Researcher: The target is an acyl-CoA thioesterase: MAERDTAALEGFPVQLTLPVRWGDMDAFAHVNNTVYFQYFESARIAYFERMGIIEGTPSGAGPILASTQCRFRAPVTYPDTVTVGARIPEVGDDRFRMEYAVWSERLATVAAKGEGVVVSFDYASGSKIPLPEAWRAAIAEIESSQLTG

The starting design is a minibinder: MIYTAEQIERLMERANDKAVTVDGVLIEVSLDEDDGIVKLTTPGATYEIDPDGYAEMHIRPADEDTPLEPDATYTLADIMTAAALRLIEEDQ

The predicted pose of the binder on its target:
Amino acid sequence: MAERDTAALEGFPVQLTLPVRWGDMDAFAHVNNTVYFQYFESARIAYFERMGIIEGTPSGAGPILASTQCRFRAPVTYPDTVTVGARIPEVGDDRFRMEYAVWSERLATVAAKGEGVVVSFDYASGSKIPLPEAWRAAIAEIESSQLTG
Amino acid sequence: MIYTAEQIERLMERANDKAVTVDGVLIEVSLDEDDGIVKLTTPGATYEIDPDGYAEMHIRPADEDTPLEPDATYTLADIMTAAALRLIEEDQ
Repeated sequence: MAERDTAALEGFPVQLTLPVRWGDMDAFAHVNNTVYFQYFESARIAYFERMGIIEGTPSGAGPILASTQCRFRAPVTYPDTVTVGARIPEVGDDRFRMEYAVWSERLATVAAKGEGVVVSFDYASGSKIPLPEAWRAAIAEIESSQLTG
Repeated sequence: MIYTAEQIERLMERANDKAVTVDGVLIEVSLDEDDGIVKLTTPGATYEIDPDGYAEMHIRPADEDTPLEPDATYTLADIMTAAALRLIEEDQ
């Protein structure tokens, strides 16, 4: 079976396919800007599940979104199906940068691109801490699986 | 692209160093005359709309040690979007 849009989402090891809902559109008859950030959140959580972070409550360290951004390229409308890709191209000492892309099936294009900076946070102390080695290893494995593709 | 050429024209005409208030949040609006980018700014967010109708929104809390709550992200995105739309549809 051929991959969904292998060119546009190439390099995104985590992909989540979602229906566009009628209620996601605003008064101007296209998907509201806030929904794109919800798409990013869903893909980010899917990535974290692959890393094993979401399973089990935070017991000392958790990933916290420090900033996010979206570049809006094309207006998505109902009916449609979007595929949201997530990848981590940069890993720092206490943070990593996640990139997102939203592919629209109906438009046959990337309708939006985004980013999120995620920091490793110790909930008990309320401070940033170095990325757990388990997170680094999981990210490396997930990202290397796309390179072998 | 998410905005029509007509909407962009209105944004550029009305972005003369003014402010818009949405839900009690003050948003400053300016036009960069060199590149034609309309910029909406408030603490925690910027929203830039270029003359071709593409746009970019950045959401970042002023304090890097404060988590960016999901509700705050959605609220700021909605407010900034609403501010731009009010400028487009501003009634004299």

How does it sit?

Modeller: All structures and binding effects here come from prediction, not measurement. The binder's fifth strand pairs with a target strand, with Ala55, Met57 and Ile59 making backbone hydrogen bonds to target Phe72, Cys70 and Thr68. Binder Met57, Ile59, Thr73, Tyr74 and Ala77 gather around Phe37 on a target helix. The loop between the binder's strand and second helix reaches target Ile64, Leu65 and Lys128.

Researcher: What happens with leucine in place of Met1, lysine in place of Tyr47 and glycine in place of Glu56?

Modeller: Predicted affinity is far lower, and the variant has no reliable pose. In the parent, the best design so far, Met1 only grazes the target, Tyr47 lies against target Phe72 and hydrogen-bonds to Asn33, and Glu56 rests on target Arg71. A charge beside that phenylalanine or a flexible glycine in the pairing strand could each be costly.

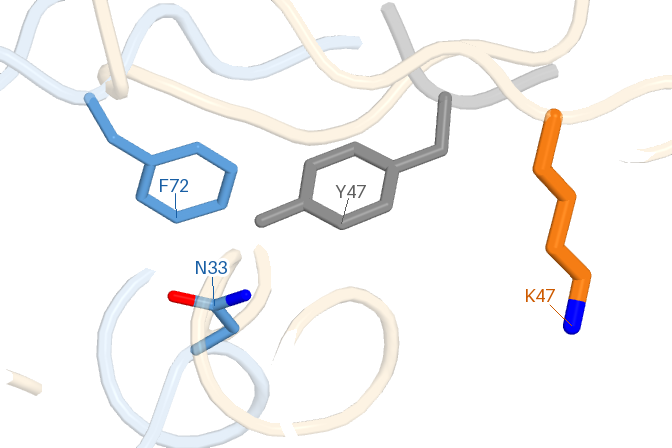
Lysine in place of Tyr47, overlaid on the parent's pose near target Asn33 and Phe72, with the old side chain gray, the new one orange and target residues blue. Here and below, any dashes link polar atoms that lie close in one sampled model; some don't hold up in repeat predictions, and the text doesn't count them.

Researcher: And lysine in place of Asp65 with alanine in place of Leu68?

Modeller: Predicted affinity is about unchanged. The binder loop loses Asp65's salt bridge to target Lys128 and Leu68's hold on target Leu65, Ala66 and Ser67, so these contacts seem dispensable. The parent stays.

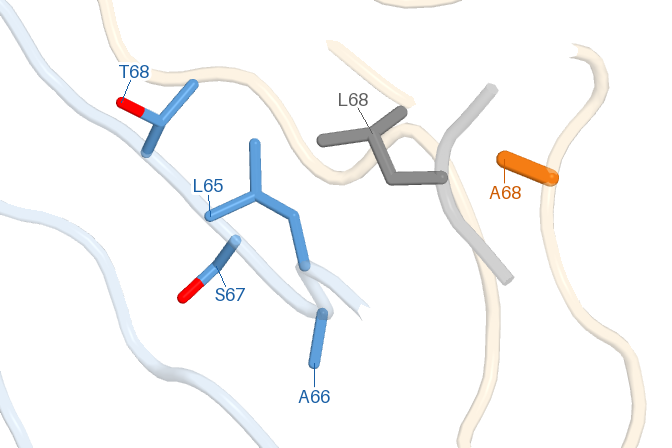
Alanine in place of Leu68, beside target Leu65, Ala66, Ser67 and Thr68.

Researcher: What about tyrosine in place of Ile59 and methionine in place of Glu89?

Modeller: The pair is computed to be strongly unfavorable. Position 89 makes no lasting contact either way. Tyr59 keeps its backbone bond and still meets target Phe37, but binder Thr73 loses Phe37 and Arg60 loses target Ser67. The larger ring may push its neighbors away.

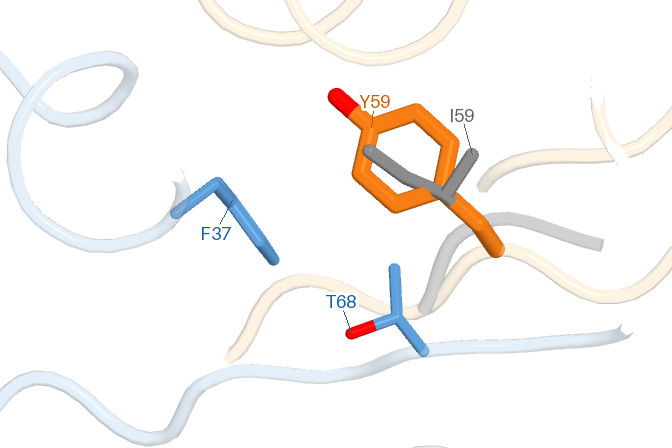
Tyrosine in place of Ile59, with target Phe37 and Thr68.

Researcher: Suppose we put phenylalanine in place of Met57, tyrosine in place of Leu68 and tyrosine in place of Ala77?

Modeller: Predicted affinity is much lower, with no dependable placement. Met57 normally touches target Phe37 and Phe72, while little Ala77 sits against target Thr34 and Phe37. Rings there may overfill the space, though Tyr68 could contribute too.

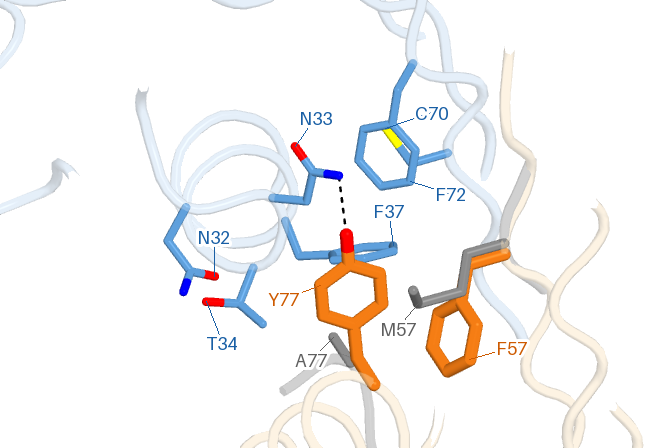
Phenylalanine in place of Met57 and tyrosine in place of Ala77, near target Thr34, Phe37 and Phe72.

Researcher: How about tyrosine in place of Met57 with isoleucine in place of Leu68?

Modeller: That is computed to be very unfavorable. Both residues keep their predecessors' contacts, and binder Glu56 even gains a salt bridge to target Arg71, so the contacts don't explain it. A rigid, polar-tipped ring may suit the spot less well than flexible methionine.

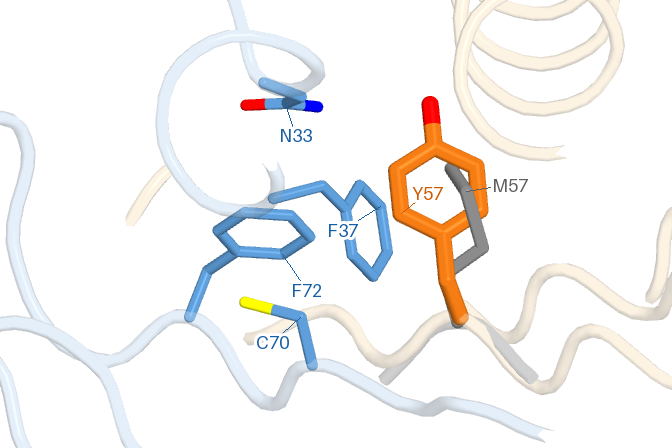
Tyrosine in place of Met57, with target Phe37, Cys70 and Phe72.

Researcher: In the second helix, what about isoleucine in place of Tyr74 and glutamate in place of Asp78?

Modeller: The parent stands, as predicted affinity hardly moves. Ile74 gives up target Phe37 and the hydrogen bond to Glu41, keeps Gln38 and picks up Thr34. Position 78 remains marginal. The tyrosine's bond appears optional.

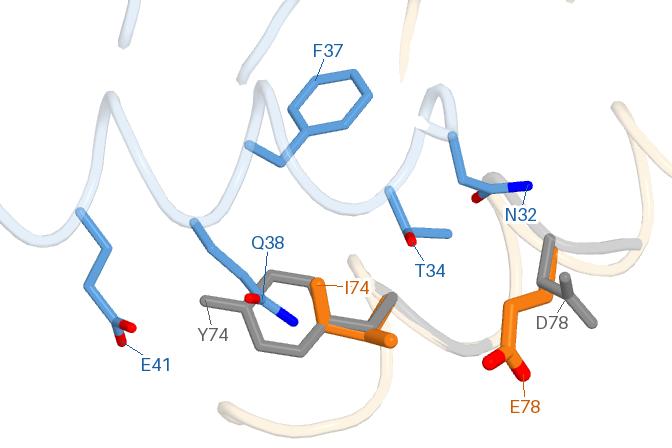
Isoleucine in place of Tyr74 and glutamate in place of Asp78, near target Thr34, Phe37, Gln38 and Glu41.

Researcher: And tyrosine in place of Met1 plus tyrosine in place of Leu68?

Modeller: Predicted affinity is lower. Tyr1 forms a backbone bond to target Arg73, and binder Glu64 gains salt bridges. However, Tyr68 loses the backbone bond to target Leu65 and shifts toward Ile64, which binder Pro67 no longer touches. Since alanine was tolerated at 68, crowding seems likelier than a missing leucine contact.

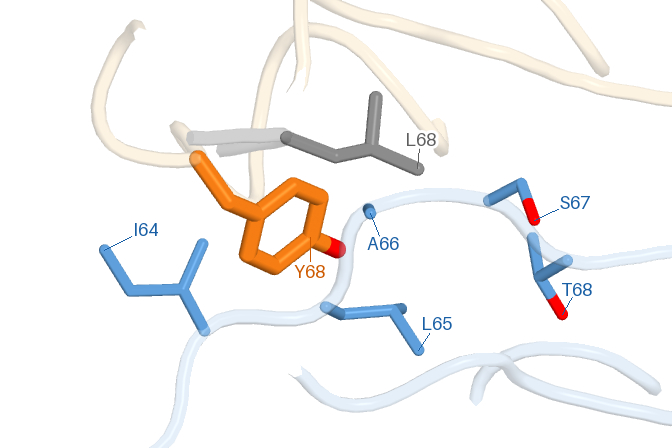
Tyrosine in place of Leu68, along target Ile64 through Thr68.

Researcher: What comes of phenylalanine in place of Tyr47, aspartate in place of His58 and valine in place of Ala84?

Modeller: The combination is computed to be favorable and becomes the parent. Phe47 stays against target Phe72 without the hydrogen bond to Asn33, and Asp58 loses histidine's bond to target Gln69. Val84 now brushes target Phe28, and binder Gln7 settles against it. Better nonpolar packing may outweigh the lost bonds, but no single substitution can be credited.

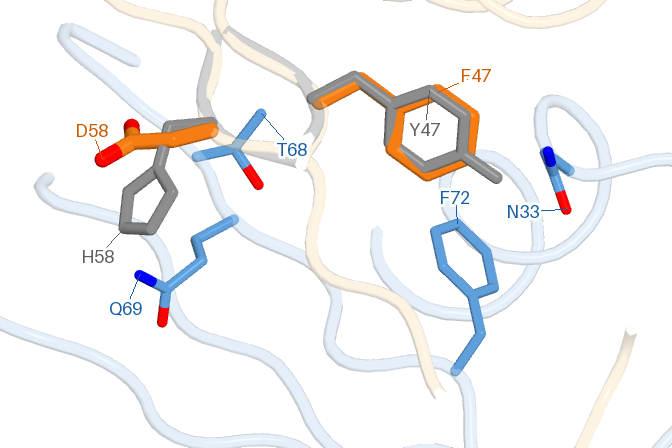
Phenylalanine in place of Tyr47 and aspartate in place of His58, near target Asn33, Gln69 and Phe72.

Researcher: From there, alanine in place of Asp58, tyrosine in place of Arg60 and lysine in place of Tyr74?

Modeller: Predicted affinity is similar, so none is kept. Ala58 rests on target Gln69, Tyr60 loosens the contact with target Ser67, and Lys74 loses target Phe37 and Glu41. Binder Pro67 and Asp78 gain packing, perhaps in compensation.

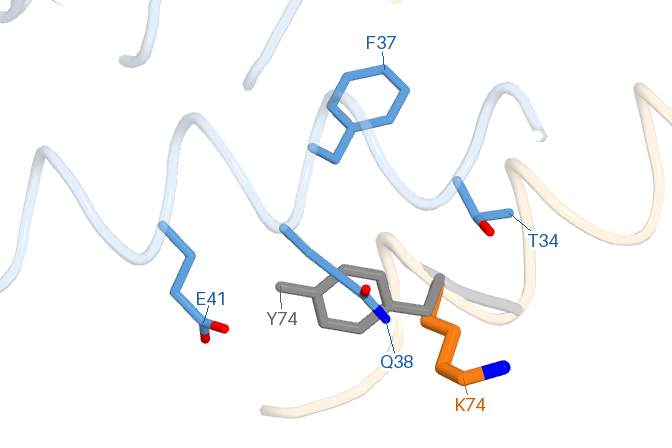
Lysine in place of Tyr74, near target Thr34, Phe37, Gln38 and Glu41.

Researcher: What about aspartate in place of Phe47 and leucine in place of Met57?

Modeller: These are computed to be severely unfavorable, and no trustworthy pose emerges. Both original side chains touch target Phe72. Burying a carboxylate there would be expensive, and branched leucine may fit differently from methionine.

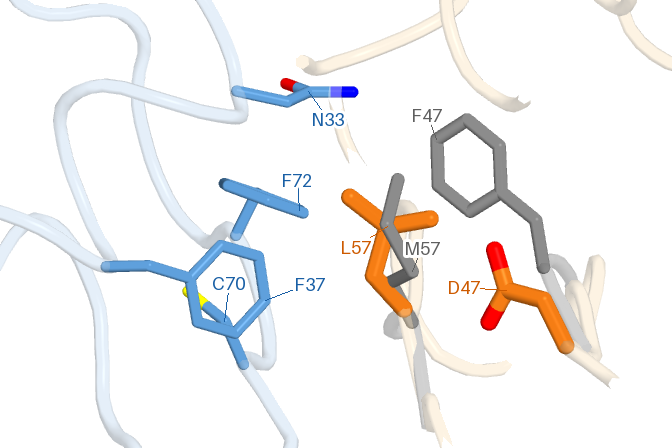
Aspartate in place of Phe47 and leucine in place of Met57, near target Phe37 and Phe72.

Researcher: And proline in place of Glu56 with valine in place of Pro67?

Modeller: Far lower affinity is predicted. Pro56 loses glutamate's hold on target Gln69 and Arg71, and neighboring Ala55 loses its backbone bond to target Phe72. Proline probably distorts the pairing strand. Val67 also keeps target Ile64 but loses Phe121.

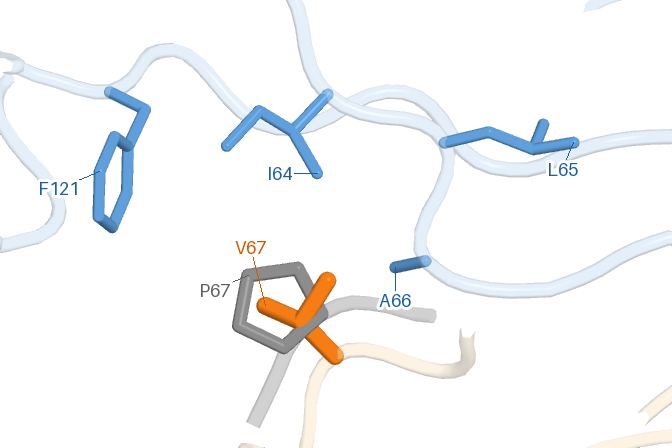
Valine in place of Pro67, near target Ile64 and Phe121.

Researcher: How do isoleucine in place of Gln7 and phenylalanine in place of Tyr54 fare?

Modeller: They are computed to be roughly neutral and aren't carried forward. Position 7 still lies against target Phe28, and position 54 against target Arg73, suggesting that neither contact needs the original polar group.

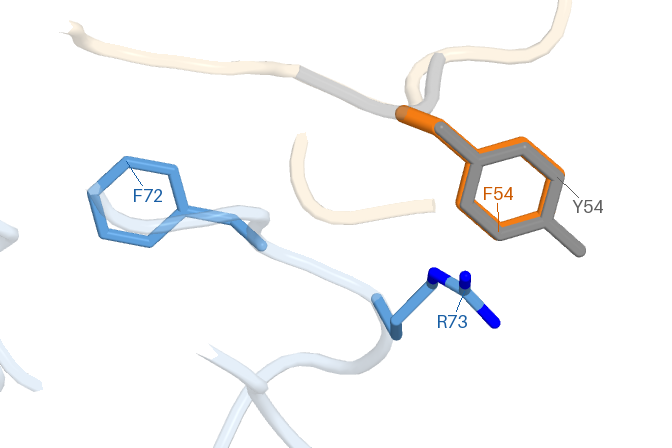
Phenylalanine in place of Tyr54, beside target Phe72 and Arg73.

Researcher: What of leucine in place of Arg60, alanine in place of Asp65 and methionine in place of Ala77?

Modeller: Together they are computed to be unfavorable. Leu60 scarcely reaches target Ser67 and the Lys128 salt bridge disappears, though similar losses were tolerated earlier. Met77 keeps alanine's contacts, but binder Ile59 and Thr73 both lose target Phe37. The longer side chain may wedge that cluster apart.

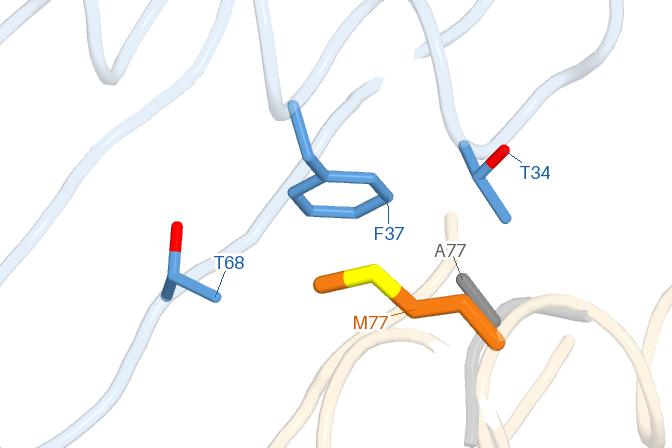
Methionine in place of Ala77, with target Thr34, Phe37 and Thr68.

Researcher: Then serine in place of Met1, glycine in place of Ala55 and valine in place of Asp58?

Modeller: Predicted affinity stays level, and the parent remains. Ser1 and Gly55 preserve the backbone bonds to target Arg73 and Phe72, which need no particular side chain. Gly55 loses some packing on Phe72, while Val58 gains some on target Gln69.

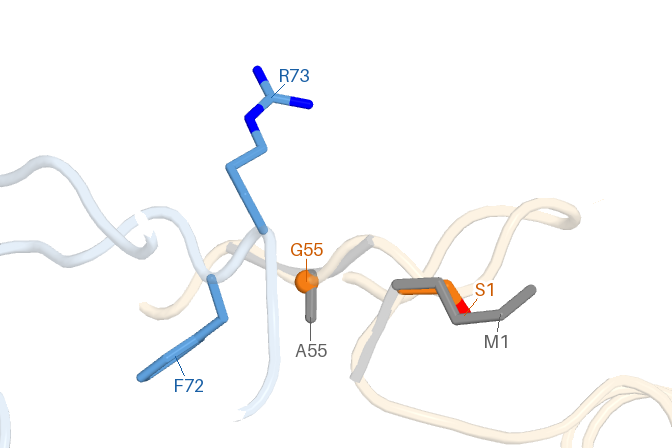
Glycine in place of Ala55 and serine in place of Met1, beside target Phe72 and Arg73.

Researcher: And lysine in place of Tyr3, methionine in place of Glu56 and leucine in place of Asp78?

Modeller: This variant has lower predicted affinity. Lys3 leaves target Phe28 for His30 and Pro75, and the binder's N-terminus rearranges, with Ile2 losing target Phe72. Met56 retains packing but cannot make glutamate's hydrogen bond to target Gln69. Leu78's firmer contact with target Thr34 apparently doesn't compensate.

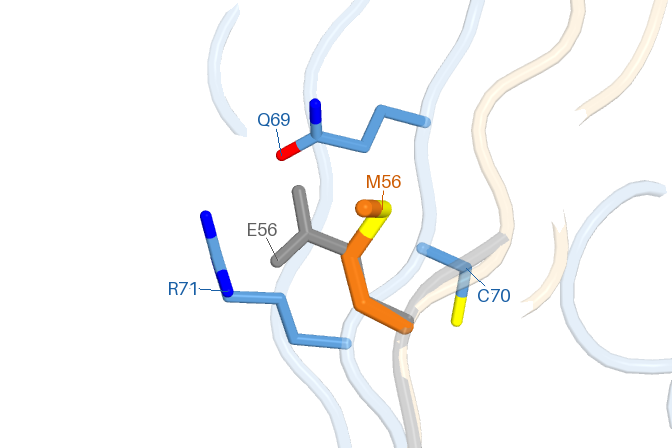
Methionine in place of Glu56, with target Gln69, Cys70 and Arg71.

Researcher: What about methionine in place of Pro67 and valine in place of Thr73?

Modeller: Predicted affinity is higher, and both are kept. Met67 retains target Ile64 and Phe121 and extends to Ala66 and Val119, a nonpolar patch suited to a long, flexible side chain. Val73 touches target Phe37 and Thr68 as threonine did, with a methyl replacing the hydroxyl. Either or both may help.

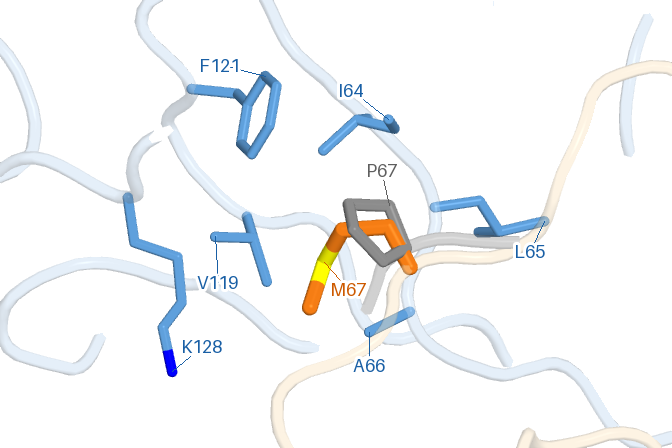
Methionine in place of Pro67, near target Ile64, Ala66, Val119 and Phe121.

Researcher: Which design is best overall?

Modeller: That one, carrying Phe47, Asp58, Met67, Val73 and Val84. Its modelled interface is confident, and its predicted affinity is higher than the starting design's: MIYTAEQIERLMERANDKAVTVDGVLIEVSLDEDDGIVKLTTPGATFEIDPDGYAEMDIRPADEDTMLEPDAVYTLADIMTAAVLRLIEEDQ

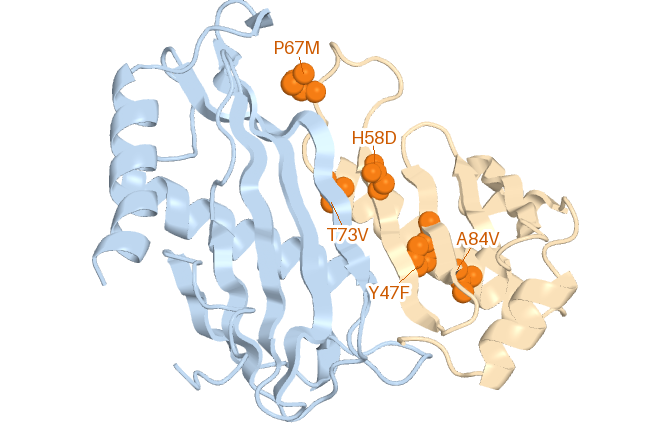
The final complex, with the target pale blue, the binder pale orange and side chains differing from the start as orange spheres.

Researcher: So what does this target want from a binder?

Modeller: The predictions favor an undistorted strand through binder positions 55 to 59, paired with target Thr68, Cys70 and Phe72. Around target Phe37 and Phe72 they favor closely fitted nonpolar side chains: Phe47, Met57, Ile59, Val73 and a small Ala77. They also favor methionine at 67 for the target's Ile64, Val119 and Phe121 patch, and packing on target Phe28 from Tyr3 and its neighbors. Binder positions 54, 58 and 74 look permissive.

They argue against charge at 47, proline or glycine at 56, replacing Met57, and extra bulk at 59, 68 or 77. Because substitutions always came in groups, each of these preferences is an inference.